User: A tryptophan on one of the target's helices stands out at this site, with other aromatic residues nearby. The target is a bacterial DNA mimic protein DMP19 C-terminal domain-containing protein, possibly just one domain of it.

Target sequence: MGIFNAPREYPKVFEPYWDDFNFYDGRAAWLKSIEKIPDKAVNLFAVHCLHAEVHNGGFGQYFFNSTGTSAPEAVRGFGAIGMSEVASLIEDAMAVLGSPYPCDTTDARRDRLETLDEDFDFGDFDDRFYELADTEQFFRKLPKFVPFADRYAAQG

Starting minibinder sequence: MSKEERILKQYEKISKRQFKKAEKDYKLFKKISDFEEIEEAFIEFFETYEKAGDTLEAKEKINRLYLELTMKLEIELENKLEE

Predicted starting complex, target first:
């Protein structure tokens, strides 16, 4: 569903740090970029980015893009907002690419994606994510994760 | 085809999807808002997409701008509803 579905408060928590987040230069650079950012902001940023990618083109897109560098923090973030089943789903999707998940570089992750069976896709994971955390329709409905993220954002 | 060429082809597919989504969102945005910062973000995204070369750096910049655009739109919708 489109970005104009409803008001959201949680992005205000990470927006001040937007220019600091760096998942483009590998895992080490990502970890360095967030070392002075509050955990709440990192968690909500990672949740935002995962949702934006998966909503647009599924887990396949998310893992292909540099955004997938922050997948461990997206798992942590969905857990922190109270959606442990979504956090587990993301972990299961990451495990398709290997244990440990190839987060050191985007190239390593892309190499793993190319080794998957030609008939594999993340469709089942995508459908579960849409059911658990996103909107069931492409109507004007608030994605299911947003109330959880907003409540977490409001906690002191 | 080289590894880099395969990666660039997949990025082009993704960037094209993001561009089409941003075009739809821009039409909606213009109906409900005149917030200059967000309009500038749309313009920067569209110009970056149209001028992008065939390098990984260029394609990653497009993705970064898309994620930033989505954040700014979500904030603007919240501000609009508070009125």

How does the binder sit against that tryptophan?

Expert: It is the target's Trp18, and the binder's third helix lies across it, using Leu67, Glu68 and Met71. The binder's first helix covers the target's Gln61, Phe64 and Arg110. All structures and binding effects here are computed, not measured, and may be mistaken. Each candidate is compared with the template, the best design up to that point.

User: What happens with R6K in the binder's first helix and N63H in its third?

Expert: Predicted binding is greatly improved, and both mutations enter the template. Binder Asn63 hydrogen-bonds to target Glu53, Asn65 and Thr67. Histidine keeps the Glu53 bond, adds one to target Tyr24, and packs against Phe23, Tyr24, Asn65 and Thr67. Binder Lys6 largely gives up the arginine's salt bridge to target Glu114. A polar ring plausibly suits this partly aromatic patch, though the pair does not separate the two effects.

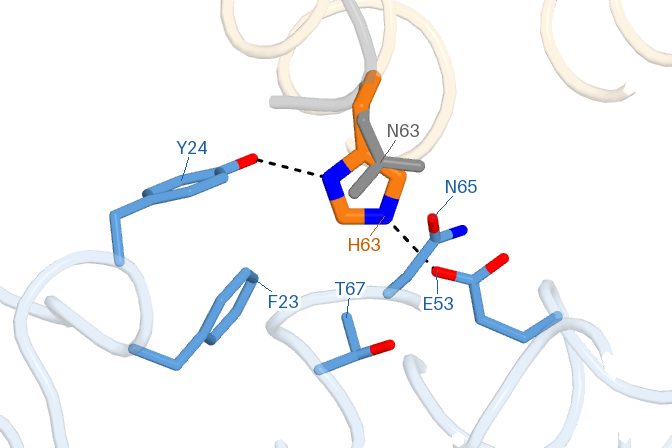
N63H with target Phe23, Tyr24, Glu53, Asn65 and Thr67, showing the old side chain in gray, the new in orange and the target's residues in blue. Each close-up shows one of several predicted models, with close polar atoms joined by dashes; the discussion ignores those that don't recur across predictions.

User: And N79D, near the end of the third helix?

Expert: It is predicted to be harmful, so asparagine stays. Binder Asn79 hydrogen-bonds to target Glu9, whereas aspartate finds no stable partner, perhaps because the negative charges repel. Some packing on target Phe138 and Phe139 also disappears.

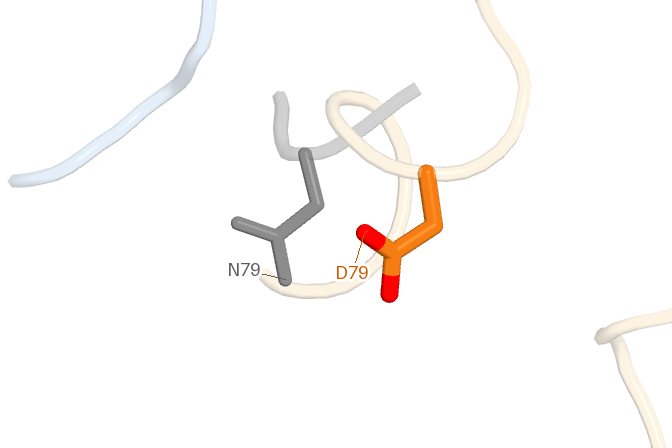
N79D, with the old binder laid onto the new pose and no target residue near enough to draw.

User: What does H63Q do?

Expert: The modelled interaction gets much weaker. Glutamine hydrogen-bonds only to target Asn65, losing the histidine's packing and its bonds to target Tyr24 and Glu53. With position 63 changed alone, this supports a real contribution from binder His63, which is kept.

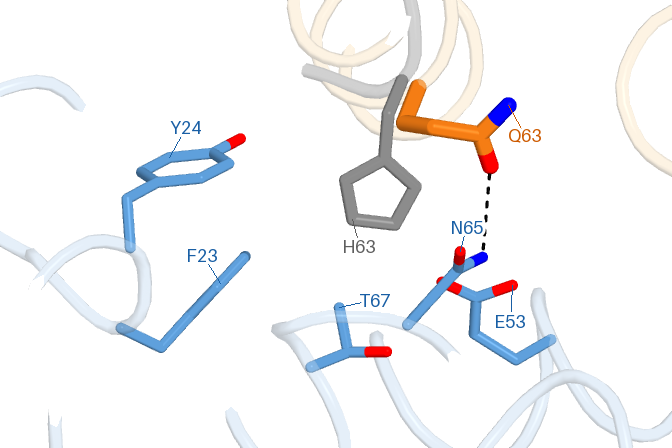
H63Q among target Phe23, Tyr24, Glu53, Asn65 and Thr67.

User: How about E74I, further along that helix?

Expert: This candidate is predicted to bind better and becomes the template. Binder Glu74 hydrogen-bonds to target Tyr10, His48 and His51 and rests against Phe138. Isoleucine simply packs on Tyr10, while binder Glu78 gains contact with target Val146. Those hydrogen bonds may not repay the cost of pulling a charged group out of water.

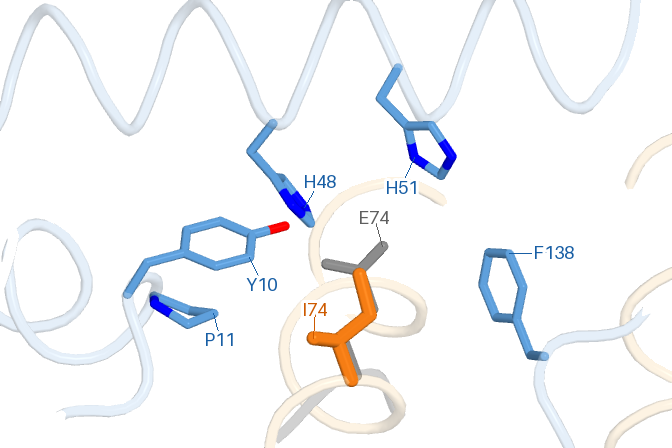
E74I with target Tyr10, Pro11, His48, His51 and Phe138.

User: What about N79Y?

Expert: Predicted binding is essentially unchanged, and the template stands. Binder Asn79 now only grazes target Glu9, and tyrosine makes no lasting contact, so there seems to be little to lose or gain.

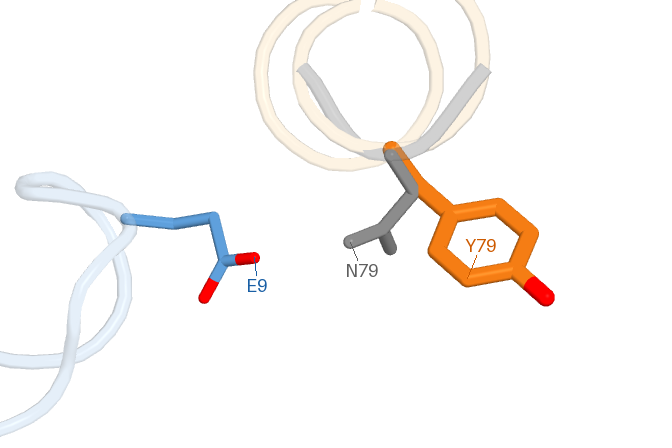
N79Y beside target Glu9.

User: Suppose Y11S in the first helix is combined with H63K.

Expert: Together they are predicted to be harmless, but are not carried forward. Binder Tyr11 packs on target Phe64 and hydrogen-bonds to Arg110, both of which serine hardly reaches. Binder Lys63 loses the bonds to target Tyr24 and Glu53 but lies against Asn65 and bonds to Ser66. Its positive charge might compensate near acidic Glu53, though no salt bridge appears. Histidine is evidently not the only workable choice.

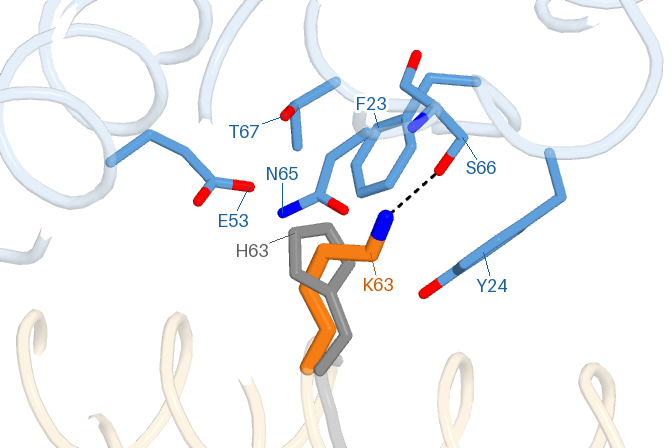
H63K with target Phe23, Tyr24, Glu53, Asn65, Ser66 and Thr67.

User: And Q10Y in the first helix with L77W in the third?

Expert: Predicted binding is sharply reduced, and both are dropped. Binder Tyr10 packs on target Phe64, as the glutamine does. Binder Trp77 keeps the leucine's contacts with target Phe138 and Phe139 and adds Lys141 and Leu142. However, binder Arg17 loses target Asn56 and Gln61, and binder Phe29 leaves target Phe139. The added bulk may unseat the first helix, but neither mutation can be blamed individually.

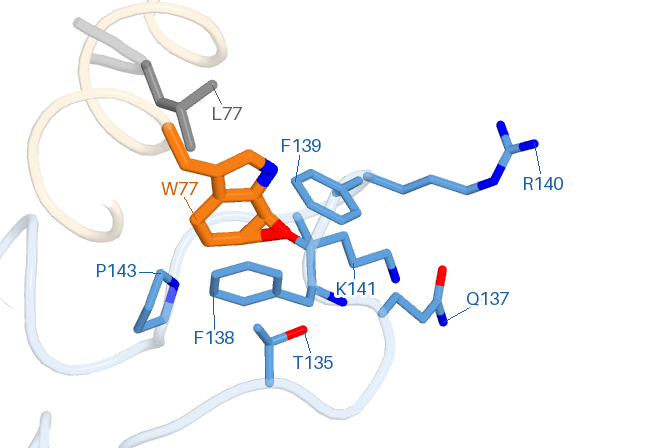
L77W near target Gln137, Phe138, Phe139, Arg140 and Lys141.

User: What follows from K21A, in the first helix?

Expert: It is neither superior nor inferior by the score, so lysine remains. Binder Lys21 lies against target His55, while alanine just brushes Asn56. The lysine's contact appears dispensable.

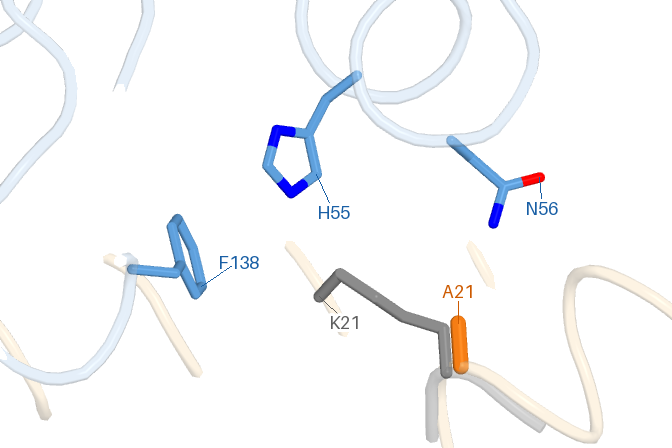
K21A with target His55, Asn56 and Phe138.

User: How does R64F fare, in the third helix?

Expert: The modelled interaction is about as strong as before, and the template is retained. Binder Arg64 hydrogen-bonds to the backbone of target Trp18 and Phe21 and packs on Tyr24. Phenylalanine gives up those side-chain bonds but packs on Trp18, Phe23 and Tyr24, apparently an even trade.

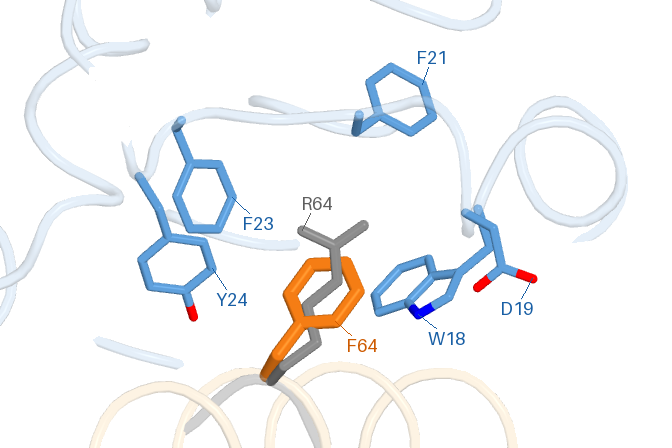
R64F with target Trp18, Asp19, Phe21, Phe23 and Tyr24.

User: What about reversing a charge in that helix with E68K?

Expert: The candidate is predicted to bind worse and is set aside. Glutamate and lysine both rest against target Trp18, so the contacts do not explain the decline.

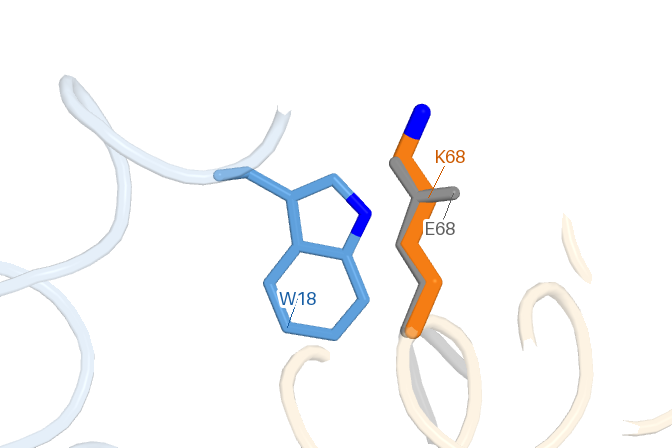
E68K against target Trp18.

User: And M71A, a turn further on?

Expert: Predicted binding is reduced, so methionine stays. Binder Met71 spreads across target Pro11, Phe14, Glu15 and Trp18. Alanine keeps only Phe14 of these, although it picks up target His48. A methyl group probably leaves this largely nonpolar patch underfilled.

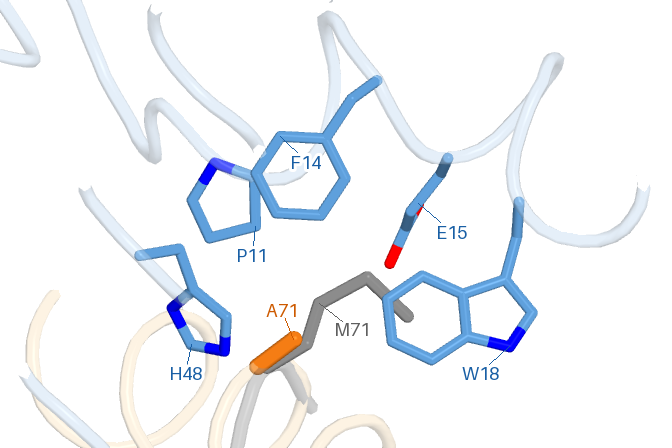
M71A with target Pro11, Phe14, Glu15, Trp18 and His48.

User: What does I14L do in the first helix?

Expert: It is predicted to be very harmful and is not kept. Binder Ile14 packs on target Gln61 and Phe64, but leucine reaches only Gln61. Since the two side chains are isomers, shape is the likely difference: branching close to the backbone seems to bring isoleucine against the ring.

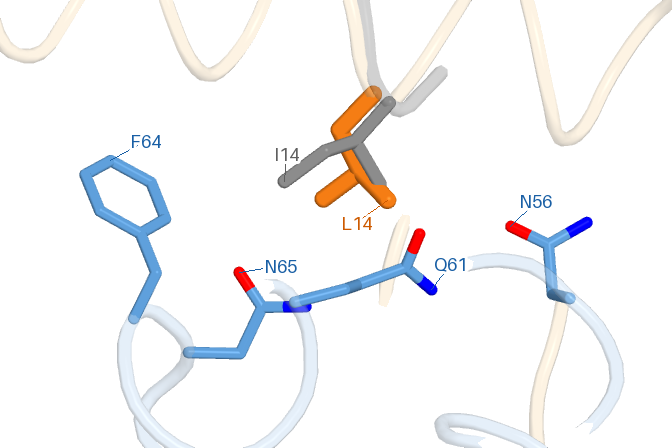
I14L with target Asn56, Gln61, Phe64 and Asn65.

User: How does M71D compare with the template?

Expert: It is far inferior by the score and is discarded. Aspartate holds none of the methionine's contacts, and the binder also loses packing on target Phe23 and Phe139. Besides being short, it brings a negative charge toward nonpolar residues and target Glu15, which may be why it fares worse than alanine.

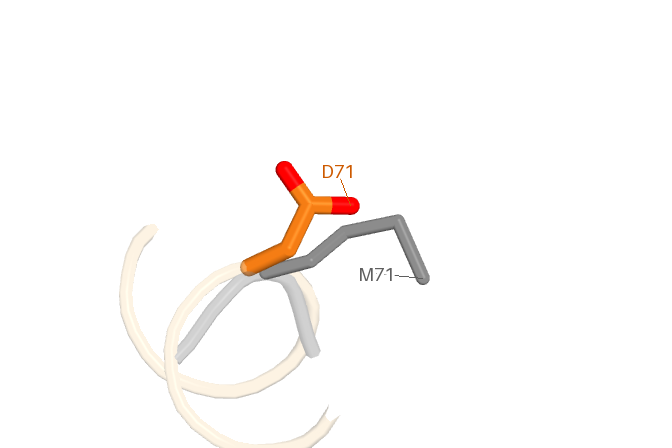
M71D, with the old binder laid onto the new pose and no target residue close enough to show.

User: And K21S?

Expert: This one is predicted to be harmless, leaving the template as it is. Serine exchanges the lysine's packing on target His55 for a hydrogen bond to target Asn56. Like alanine, it suggests that binder position 21 is tolerant.

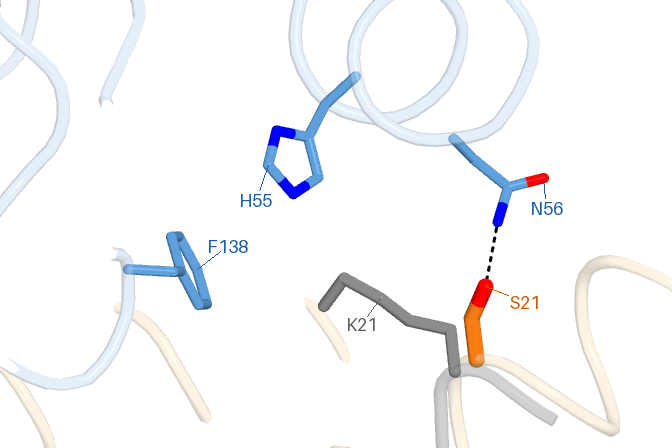
K21S with target His55, Asn56 and Phe138.

User: What if Y66K and N79Y are made together in the third helix?

Expert: Predicted binding is about the same, and neither is adopted. Binder Tyr66 packs on target Asn56, which lysine scarcely meets, while binder Tyr79 reaches target Ala6. The pose shifts: binder Arg17 loses packing on target Asn56 and Gly57, and binder Lys6 forms a salt bridge with target Glu114. Gains and losses may cancel.

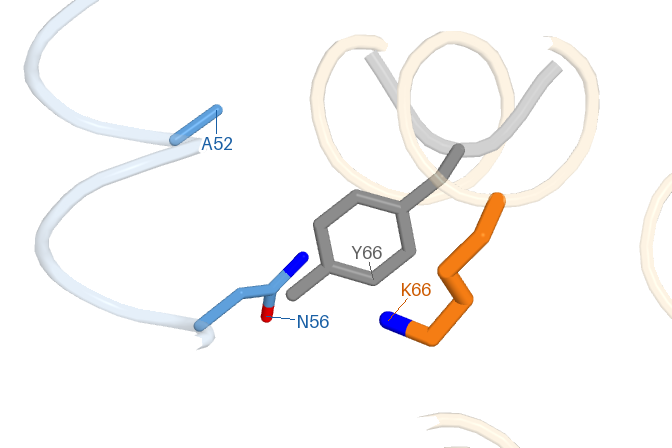
Y66K near target Ala52 and Asn56.

User: What comes of E60I, early in the third helix?

Expert: The modelled interaction gets far weaker, so glutamate stays. Binder Glu60 packs on target Tyr24 and hydrogen-bonds to it through the binder's backbone. With isoleucine, the binder cannot be placed reliably, so the cause is uncertain.

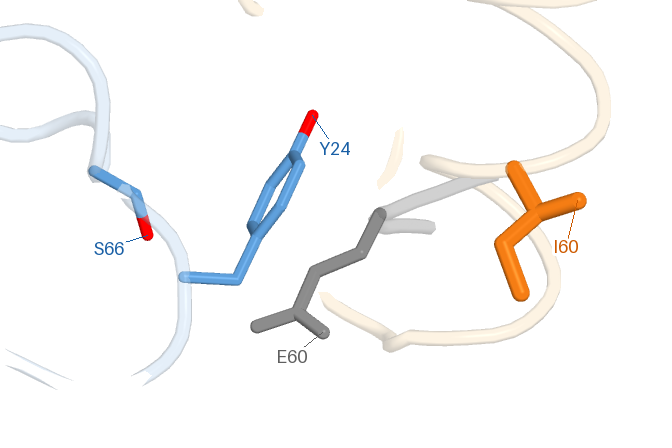
E60I near target Tyr24 and Ser66, with the variant laid onto the earlier design's pose.

User: And K59Y, next door?

Expert: It is predicted to be helpful and joins the template. Neither lysine nor tyrosine makes a persistent contact with the target. Elsewhere, binder Ile7 gains packing on target Phe64, and binder Arg64 loses its backbone bond to target Tyr24. These changes offer no clear explanation, and the effect may be indirect.

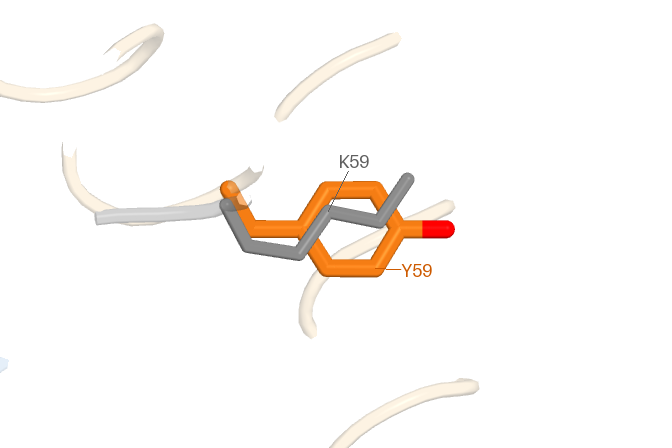
K59Y, with no target residue near enough to draw.

User: How does Q10R do?

Expert: Predicted binding is effectively unchanged, so glutamine is retained. Binder Arg10 still packs on target Phe64 and adds a hydrogen bond to the backbone of target Gly60. Meanwhile binder Arg17 swaps its bond to target Gln61 for one to the Asn56 backbone, with no evident net benefit.

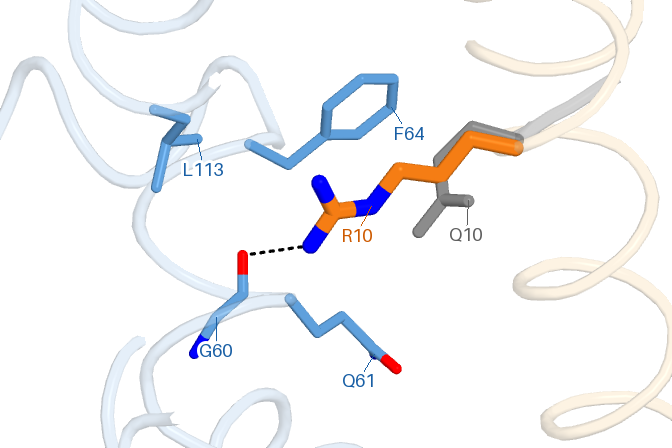
Q10R with target Gly60, Gln61, Phe64 and Leu113.

User: And Y11I?

Expert: It is predicted to bind about equally well, and the template stays. Isoleucine preserves binder Tyr11's packing on target Phe64 but loses its hydrogen bond to target Arg110. That bond appears optional, consistent with the earlier candidate containing serine here.

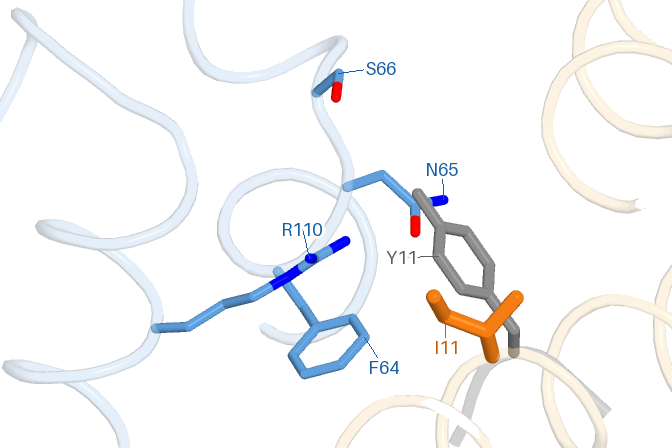
Y11I with target Phe64, Asn65, Ser66 and Arg110.

User: Which design is best overall?

Expert: The template carrying R6K, N63H, E74I and K59Y. It is predicted to bind far better than the starting design, and its interface is modelled with confidence.

Final sequence: MSKEEKILKQYEKISKRQFKKAEKDYKLFKKISDFEEIEEAFIEFFETYEKAGDTLEAYEKIHRLYLELTMKLIIELENKLEE

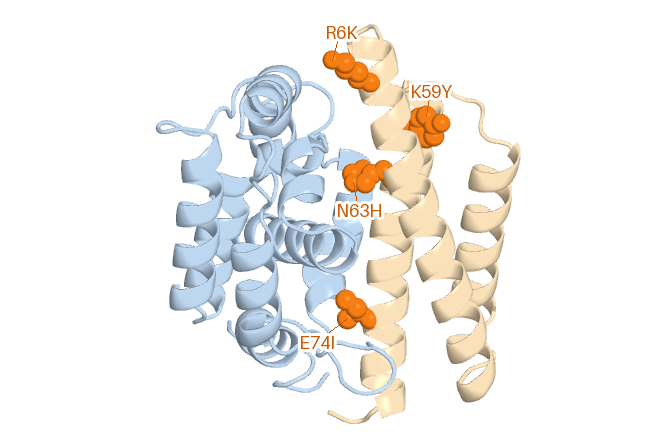
The whole final complex, with the target pale blue, the binder pale orange and the side chains that differ from the start as orange spheres.

User: So what does this target want from a binder?

Expert: The predictions favor close-fitting nonpolar side chains against its aromatic residues. On the binder, that means Ile14 against target Phe64, a long side chain such as Met71 across target Phe14 and Trp18, and isoleucine over glutamate at position 74, against target Tyr10. Binder Phe29, Ile32, Leu73 and Leu77 also cover target Phe139, though their individual contributions are untested.

At binder position 63 they favor histidine, which both packs and hydrogen-bonds around target Tyr24 and Glu53, although lysine is tolerated alongside Y11S. They also favor keeping binder Glu60 and Glu68 and placing tyrosine at 59, for less clear reasons. Binder positions 11 and 21 look permissive, position 10 accepts arginine, and position 64 takes arginine or phenylalanine.

The binder choices they disfavor are leucine at 14, isoleucine at 60, glutamine at 63, lysine at 68, alanine or especially aspartate at 71, aspartate at 79 near target Glu9, and the bulky pairing of Tyr10 with Trp77.